# Tuning an antibody Fv against a cro/C1-type helix-turn-helix protein

The target was an HTH cro/C1-type domain-containing protein, possibly just one domain of it. Its site spanned helices and adjoining loops, with plenty of arginine and lysine alongside acidic, polar and aromatic residues.

Target sequence: MARSRNRTYSRYTQHALNLLGSLLRASRIERKVSTQALAERAGISRDLLYRIEKGDPRCEIGVVFELAAILGVSLFEPDVGALQKHGREIEDRLTLLPKTVHAPRDEVKDDF

Starting Fv: VH: EVKLVESGGGLVQPGGSLKLSCAASGITFSDYAMSWVRQTPEKRLEWVAYISSSDGVKYYPDTVKGRFTISRDNAKNSLYLQMSSLRSEDTAMYYCAREGSGGSDDRGMDVWGAGTTVTVSS VL: DIQMTQSPSSLSASLGGKVTITCKASQDVVDDLAWYQHKPGKGPRLLIQYANKLLPDIPSRFTGSGSGRDYSFSISNLEPEDIAIYYCLQYDDLFTFGGGTQLEIK

The two are predicted to dock like this:
Amino acid sequence: MARSRNRTYSRYTQHALNLLGSLLRASRIERKVSTQALAERAGISRDLLYRIEKGDPRCEIGVVFELAAILGVSLFEPDVGALQKHGREIEDRLTLLPKTVHAPRDEVKDDF
Amino acid sequence: EVKLVESGGGLVQPGGSLKLSCAASGITFSDYAMSWVRQTPEKRLEWVAYISSSDGVKYYPDTVKGRFTISRDNAKNSLYLQMSSLRSEDTAMYYCAREGSGGSDDRGMDVWGAGTTVTVSS
Amino acid sequence: DIQMTQSPSSLSASLGGKVTITCKASQDVVDDLAWYQHKPGKGPRLLIQYANKLLPDIPSRFTGSGSGRDYSFSISNLEPEDIAIYYCLQYDDLFTFGGGTQLEIK
């Protein structure tokens, strides 16, 4: 069962991915970390690291976040404590939202 | 043992096309990114194509972009280079090379074939 | 693109002697640098990666050094089988080879 591979992304998404890849590469070079050393620390191949640094949209988000953490690049918040605090704020917002999400539907007439 | 064998080289006229093949054995081919590298008559080595181990992501230098296409068939343990709009400066010995894989034994381009010759004659 | 400048383009040295080849990158390649030996009729042979890490089975008379943009490769106790062309390769951002150095032994 084959799925179409003609996925496209907005220009904004493409630029953001390129920016993130470039930021990770710049941070790696500033810290004097080779591609081999960073790949080893993250448990990935240099092939995957090349793709991430070039902004490939199909890379696992967990790997991207781990690279950012290793290199000291803040994504969302600068440390675990700040992430936890922000997460609790979001959890609090969720408790104030409806428990179910209603989707638009055709009206159904309830007859007797 | 790991072994790479190139084939498909030959004599071609400028503007022509040629498809090179590289057969891999002794490895789990799908685990490795692969490259094509050429040695010119002036004895310069030039990287000309890279293909990722997954998802078929491809990179090329500007000198061949739009004219060369790297591809792979993991079921056949085979790497390909489709060359079109060939020029005299594409005359070279073409090698396939294994890129490193993840983990502690990642060694970069550590296994190469013996090459196949492409001559683009005037 | 990262350019690699390799010097010298050719060398002649005596058996048992020592030679040094240099590569300079146009930007910091952070030890993502390899050295290759290439003989006619064969594919290139990886000698050194990570600037100074010898591959298994490569004699210790081959050495690599340097950092940042400036890298060196030396062969001591030259032997006849060392006649070859030597190349550096940066692999920090895709791949760029140095121009090569032909070693002859006299």

All structures and binding effects here were computed, not measured in a laboratory. H: and L: mark the binder's heavy and light chains, and unprefixed residue numbers belong to the target. Numbering runs sequentially along each chain and follows no antibody scheme.

## Trial 1: Replacements in CDR-H3 and CDR-L1

The replacements were H:Gly102 to Tyr, H:Asp106 to Thr, H:Arg107 to Ile and L:Asp32 to Glu. H:Gly102 had grazed target Ile44 and Ser45, H:Asp106 had formed a salt bridge with Arg46, and H:Arg107 had no steady contact. L:Asp32 had paired with Arg28, packed against Ser34 and hydrogen-bonded to Thr35.

Following these changes, the target was predicted to be bound worse than by the starting design, which remained the running best. None of the new heavy-chain residues held a steady contact. L:Glu32 kept Ser34 and Thr35 and reached the Gln36 backbone, but traded Arg28 for Arg46. CDR-H2 also lost hydrogen bonds to Asp47 and Arg51. The rearranged polar network may have been the cost, though no single replacement could be blamed.

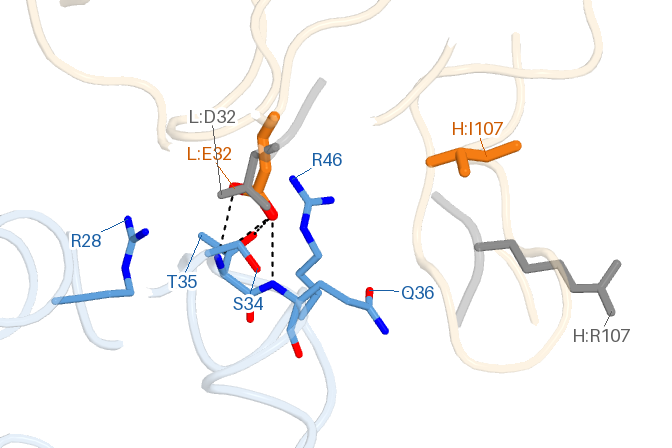
L:Asp32 to Glu and H:Arg107 to Ile are shown with target Arg28, Thr35 and Arg46, with old side chains gray, new ones orange and target residues blue. Here and below, any dashes link polar atoms that lie close in one sampled model; the text counts only contacts that most of the models share.

## Trial 2: H:Asp55 to Asn

In CDR-H2, H:Asp55 had made a salt bridge with target Arg51 and a backbone hydrogen bond to Arg58.

The predicted call on asparagine was sharply reduced binding, and it was dropped. The model could no longer place the binder with confidence. Asparagine is about the size of aspartate but neutral, so the negative charge beside these arginines was probably what mattered.

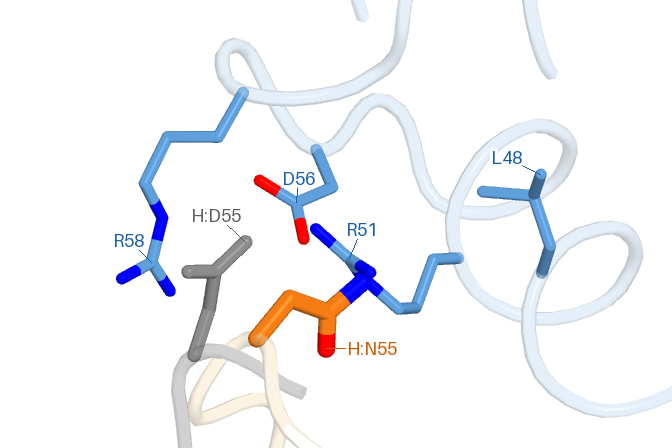
H:Asp55 to Asn is overlaid on the earlier pose, near target Arg51 and Arg58.

## Trial 3: H:Ser104 to Lys

H:Ser104, in CDR-H3, had no lasting contact with the target.

The takeaway was that predicted binding held about steady, so the running best stayed. The lysine only brushed target Glu40. Opposite charges attract, but a flexible side chain that never settles into a salt bridge probably adds little.

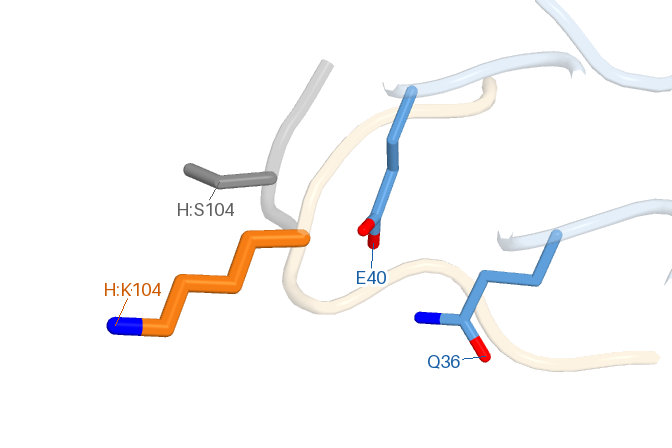
H:Ser104 to Lys is shown with target Gln36 and Glu40.

## Trial 4: Charge changes in both chains

This trial combined H:Ala33 to Glu, H:Asp55 to Lys, H:Asp106 to Gln and L:Asp93 to Gln. The alanine, in CDR-H1, had rested against target Asp47. The aspartates had paired with Arg51, Arg46 and Lys54 respectively, and L:Asp93 had also packed against Arg25.

With the set applied, computed binding went down steeply, and it was discarded. No reliable pose emerged. The replacements removed salt-bridging acids and would have put like charges beside Asp47 and Arg51, so electrostatic mismatch was a likely cause, though each one's share was unknown.

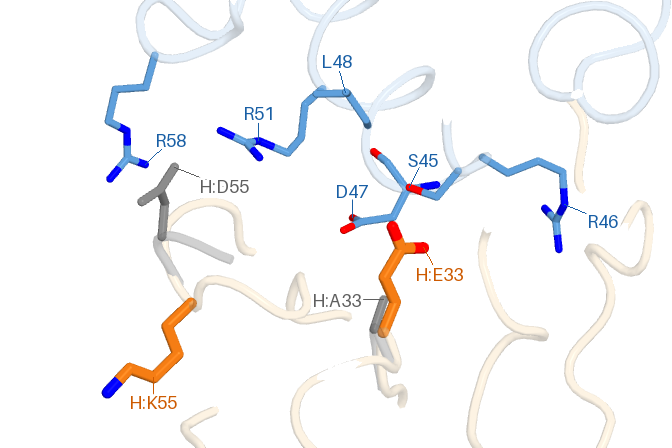
H:Asp55 to Lys and H:Ala33 to Glu are overlaid on the earlier pose, near target Asp47, Arg51 and Arg58.

## Trial 5: H:Ser54 to Lys

H:Ser54, in CDR-H2, had hydrogen-bonded to target Arg51.

With lysine in place, the modelled binder plausibly held the target about the same, and the serine stayed. The lysine only skimmed Asp47 and Arg51, and H:Ser52 lost its hydrogen bond to Asp47. These hydrogen bonds seemed dispensable, making position 54 more forgiving than its neighbor H:Asp55.

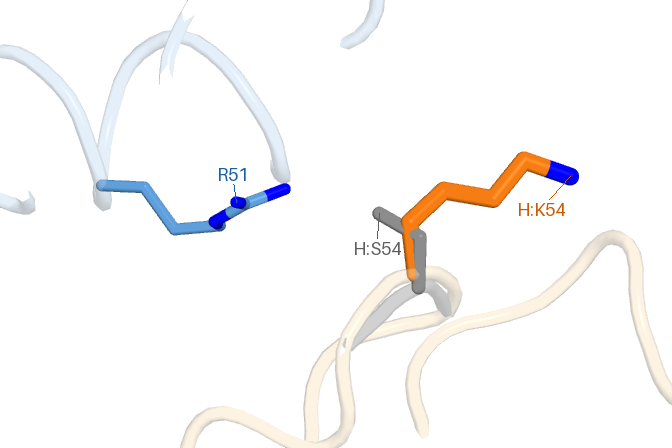
H:Ser54 to Lys is shown beside target Arg51.

## Trial 6: L:Leu94 to Met

L:Leu94, in CDR-L3, had packed against target Lys54.

After this replacement, the target was expected to be bound better, and the variant became the running best. Methionine kept Lys54 and also reached target Tyr50. Its longer, unbranched side chain probably let it lie against both the aromatic ring and the hydrocarbon stem of the lysine.

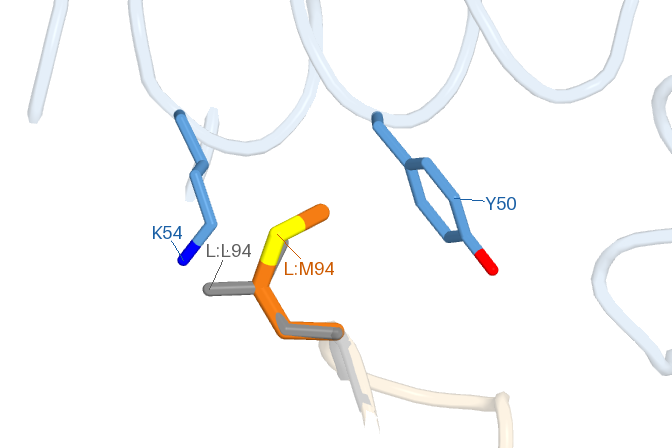
L:Leu94 to Met is shown with target Tyr50 and Lys54.

## Trial 7: L:Phe95 to Val

In the running best, L:Phe95 of CDR-L3 made only light contact with target Tyr50.

The prediction for valine was a large loss of binding, so phenylalanine stayed. Valine had no steady contact, H:Tyr50 stopped packing on target Tyr50, and H:Ser53 lost its hydrogen bonds to Asp47. Those heavy-chain losses suggested that the ring helped support the surrounding binding surface, a job too big for valine.

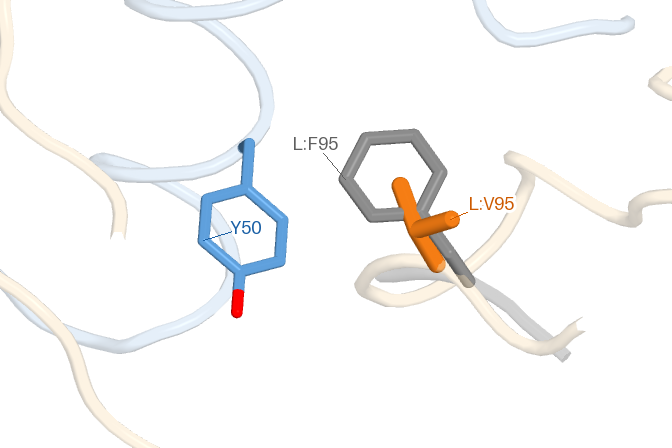
L:Phe95 to Val is shown with target Tyr50.

## Trial 8: L:Asp32 to Leu

L:Asp32, in CDR-L1, had paired with target Arg28, packed against Ser34 and Thr35, and hydrogen-bonded to Thr35, including its backbone.

The upshot was that predicted binding deteriorated badly, and leucine was not kept. The complex had no trustworthy pose. Leucine has a similar branched shape but no charge or side-chain hydrogen bonding, so it likely left the target's polar groups without a partner.

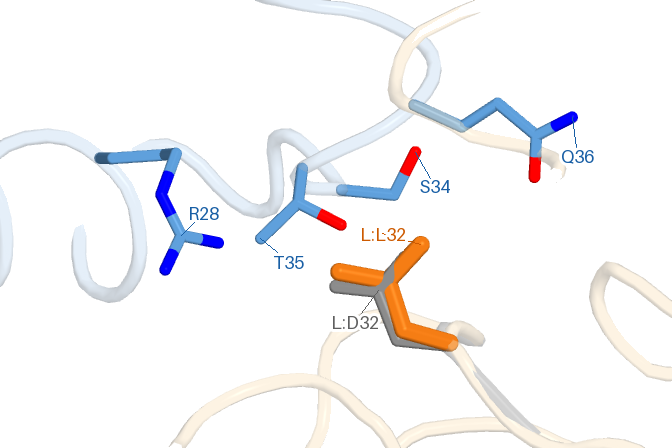
L:Asp32 to Leu is overlaid on the earlier pose, near target Arg28, Ser34 and Thr35.

## Trial 9: L:Tyr50 to Gln

In the running best, L:Tyr50 of CDR-L2 packed against target Gln36 and hydrogen-bonded to it.

When glutamine went in, computed binding went up, and this became the running best. It preserved the Gln36 contacts and added a hydrogen bond to Ser34. A flexible amide that can both donate and accept hydrogen bonds probably suited this polar patch better than a rigid ring.

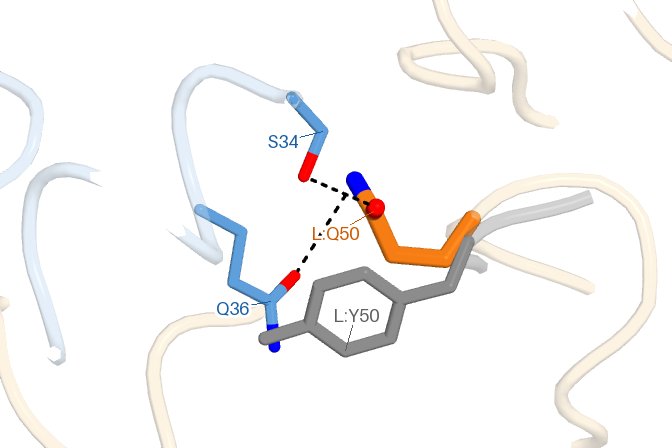
L:Tyr50 to Gln is shown with target Ser34 and Gln36.

## Trial 10: Replacements in CDR-H2, CDR-H3 and CDR-L3

Here the replacements were H:Val57 to Phe, H:Lys58 to Asp, H:Arg107 to Val and L:Asp92 to Glu. H:Val57 had packed against target Arg51, H:Lys58 had no steady contact, and H:Arg107 had grazed Arg46. L:Asp92 had salt bridges to Arg25 and Arg28 and a backbone hydrogen bond to Arg25.

With these in place, the modelled binder plausibly gripped the target better, and all were carried forward. H:Phe57 spread across Arg51, Lys54 and Asp56. L:Glu92 kept the salt bridges and packed on Arg28 and Ile29, although it lost the backbone bond and approached the like-charged Glu53. H:Asp58 had no steady contact, and H:Val107 still only grazed Arg46. Elsewhere, L:Asp93 gained a salt bridge to Arg25, while L:Asp32 lost its own to Arg28.

Broader packing may have helped, as may a lower positive charge facing a basic site, but the trial could not separate these effects.

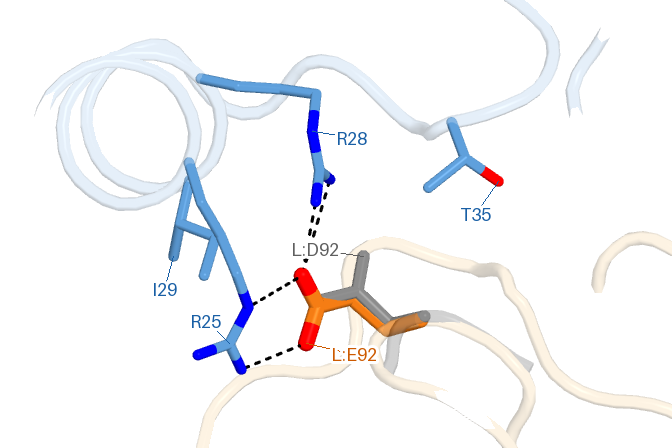
L:Asp92 to Glu is shown with target Arg25, Arg28 and Ile29.

## Trial 11: Replacements in CDR-H2 and CDR-L3

This set comprised H:Ser54 to Glu, H:Phe57 to Lys, L:Glu92 to Asp and L:Met94 to Leu. The serine had hydrogen-bonded to target Arg51, and the phenylalanine had covered Arg51, Lys54 and Asp56. The glutamate had engaged Arg25, Arg28 and Ile29, and the methionine Tyr50 and Lys54.

Following these replacements, the target was predicted to be bound less well, so the running best stood. H:Glu54 made a salt bridge with Arg51, but H:Lys57 packed only on Arg51, L:Asp92 lost Ile29, and L:Leu94 lost Tyr50. H:Asp55 also lost its backbone bond to Arg58. Reduced packing probably outweighed the new charge pair, though only position 94 had been compared alone, in trial 6.

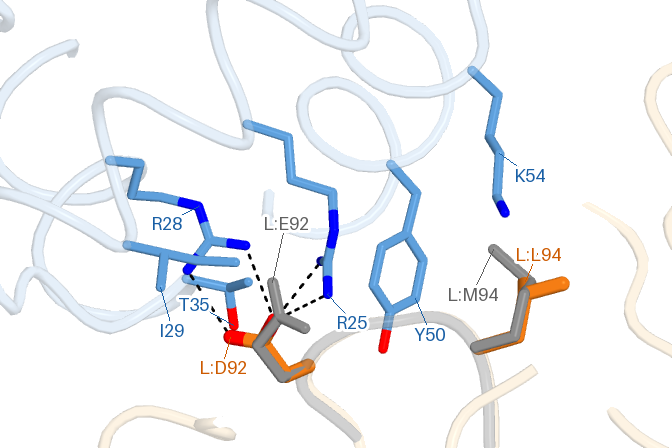
L:Glu92 to Asp and L:Met94 to Leu are shown with target Arg25, Arg28, Tyr50 and Lys54.

## Trial 12: L:Phe95 to His

By this point, L:Phe95 packed against target Tyr50.

The predicted call on histidine was essentially no change in binding, and phenylalanine was retained. Histidine touched Tyr50 only lightly. H:Tyr59 gained a hydrogen bond to Lys54, while H:Ser54 lost its bond to Arg51 and H:Glu99 its salt bridge to Arg46. Set beside the valine result, this suggested that a flat ring mattered more here than strong hydrophobicity.

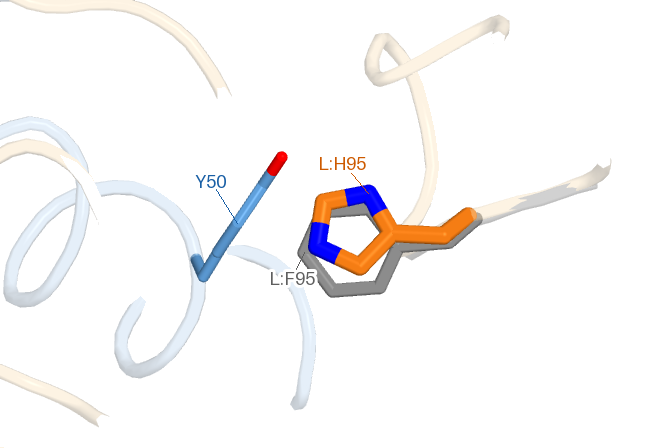
L:Phe95 to His is shown with target Tyr50.

## Trial 13: L:Asp32 to Asn

L:Asp32 no longer paired with target Arg28, but still packed against Ser34 and Thr35 and hydrogen-bonded to Thr35.

The bottom line was that expected binding deteriorated severely, and aspartate stayed. The model found no convincing pose. Since the salt bridge was already gone, its loss could not explain this. A carboxylate may have been the better hydrogen-bond acceptor for Thr35, or may have offset the site's positive charge, and either reading also fitted the leucine result.

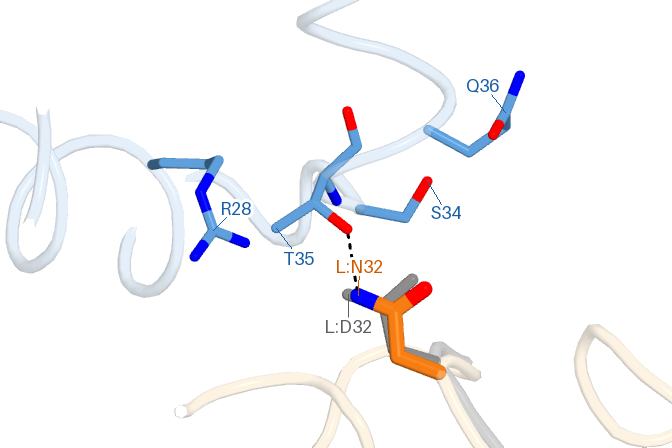
L:Asp32 to Asn is overlaid on the earlier pose, near target Arg28, Ser34 and Thr35.

## Trial 14: Replacements across four loops

The replacements were H:Ser54 to Glu, H:Ser101 to Lys, L:Gln50 to Tyr and L:Met94 to Pro. H:Ser54 had hydrogen-bonded to target Arg51, and H:Ser101 had no steady contact. L:Gln50 had bonded to Ser34 and Gln36, and L:Met94 had packed on Tyr50 and Lys54.

With this combination applied, predicted binding went down, and it was set aside. H:Glu54 and H:Lys101 merely brushed Arg51 and Ser45 respectively. L:Tyr50 packed on Ser34 without the hydrogen bonds, and L:Pro94 kept only Lys54. L:Phe95 also lost its packing on target Tyr50. Undoing the gains of trials 6 and 9 was a plausible cause, though not an isolated one.

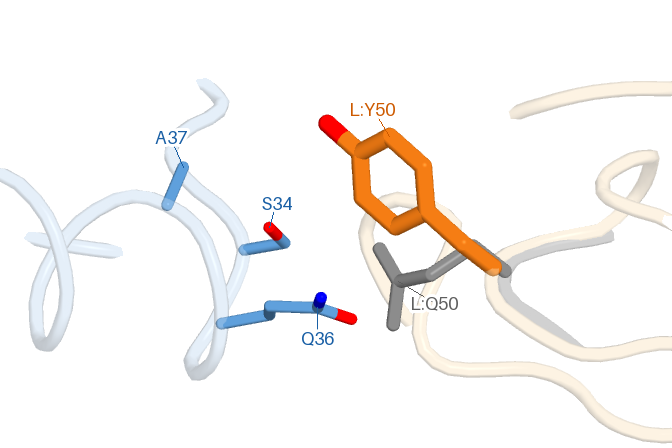
L:Gln50 to Tyr is shown with target Ser34, Gln36 and Ala37.

## Trial 15: H:Tyr50 to Ala

H:Tyr50, in CDR-H2, had hydrogen-bonded to target Asp47 and packed against target Tyr50.

With alanine in place, the modelled binder plausibly held the target less well, so tyrosine stayed. Alanine made no steady contact. H:Phe57 and H:Tyr59 picked up packing on target Tyr50, but H:Tyr59 let go of Lys54 and H:Asp106 of Arg46. The neighboring rings apparently could not make up for a residue that supplied both bulk and a hydroxyl.

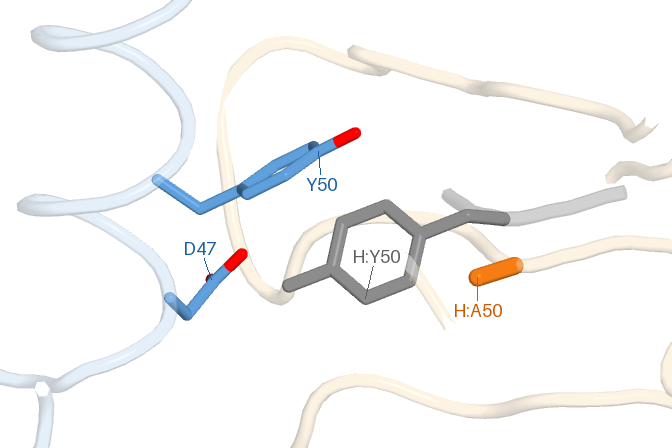
H:Tyr50 to Ala is shown with target Asp47 and Tyr50.

## What this target wants from a binder

The overall best was the trial 10 design, carrying H:Phe57, H:Asp58, H:Val107, L:Gln50, L:Glu92 and L:Met94. It had a confidently modelled interface and was predicted to bind far better than the start.

Final Fv: VH: EVKLVESGGGLVQPGGSLKLSCAASGITFSDYAMSWVRQTPEKRLEWVAYISSSDGFDYYPDTVKGRFTISRDNAKNSLYLQMSSLRSEDTAMYYCAREGSGGSDDVGMDVWGAGTTVTVSS VL: DIQMTQSPSSLSASLGGKVTITCKASQDVVDDLAWYQHKPGKGPRLLIQQANKLLPDIPSRFTGSGSGRDYSFSISNLEPEDIAIYYCLQYEDMFTFGGGTQLEIK

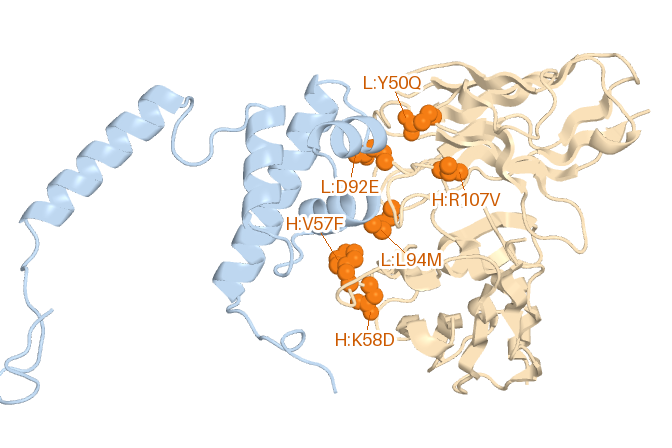
The whole final complex is shown with the target pale blue, the binder pale orange and side chains that differ from the start as orange spheres.

The predictions favored acids facing this basic site, above all H:Asp55 at target Arg51 and L:Asp32 at Thr35, where even asparagine fell far short. H:Glu99 and H:Asp106 at Arg46, L:Asp28 at Lys32, and L:Glu92 and L:Asp93 around Arg25, Arg28 and Lys54 completed the charge network, though none was tested alone.

Around target Tyr50, the predictions favored substantial side chains: tyrosine at H:50, which also bonded to Asp47, methionine at L:94, and a ring at L:95. They preferred glutamine to tyrosine at L:50, facing Ser34 and Gln36. H:Phe57 widened the packing around Arg51 and Lys54, but was supported only as part of a group.

The main things to avoid, by these predictions, were neutralizing H:Asp55 or L:Asp32 and swapping the rings at H:50 or L:95 for small aliphatic side chains. Lysines at the loosely engaged H:54 and H:104 were tolerated but brought no predicted gain.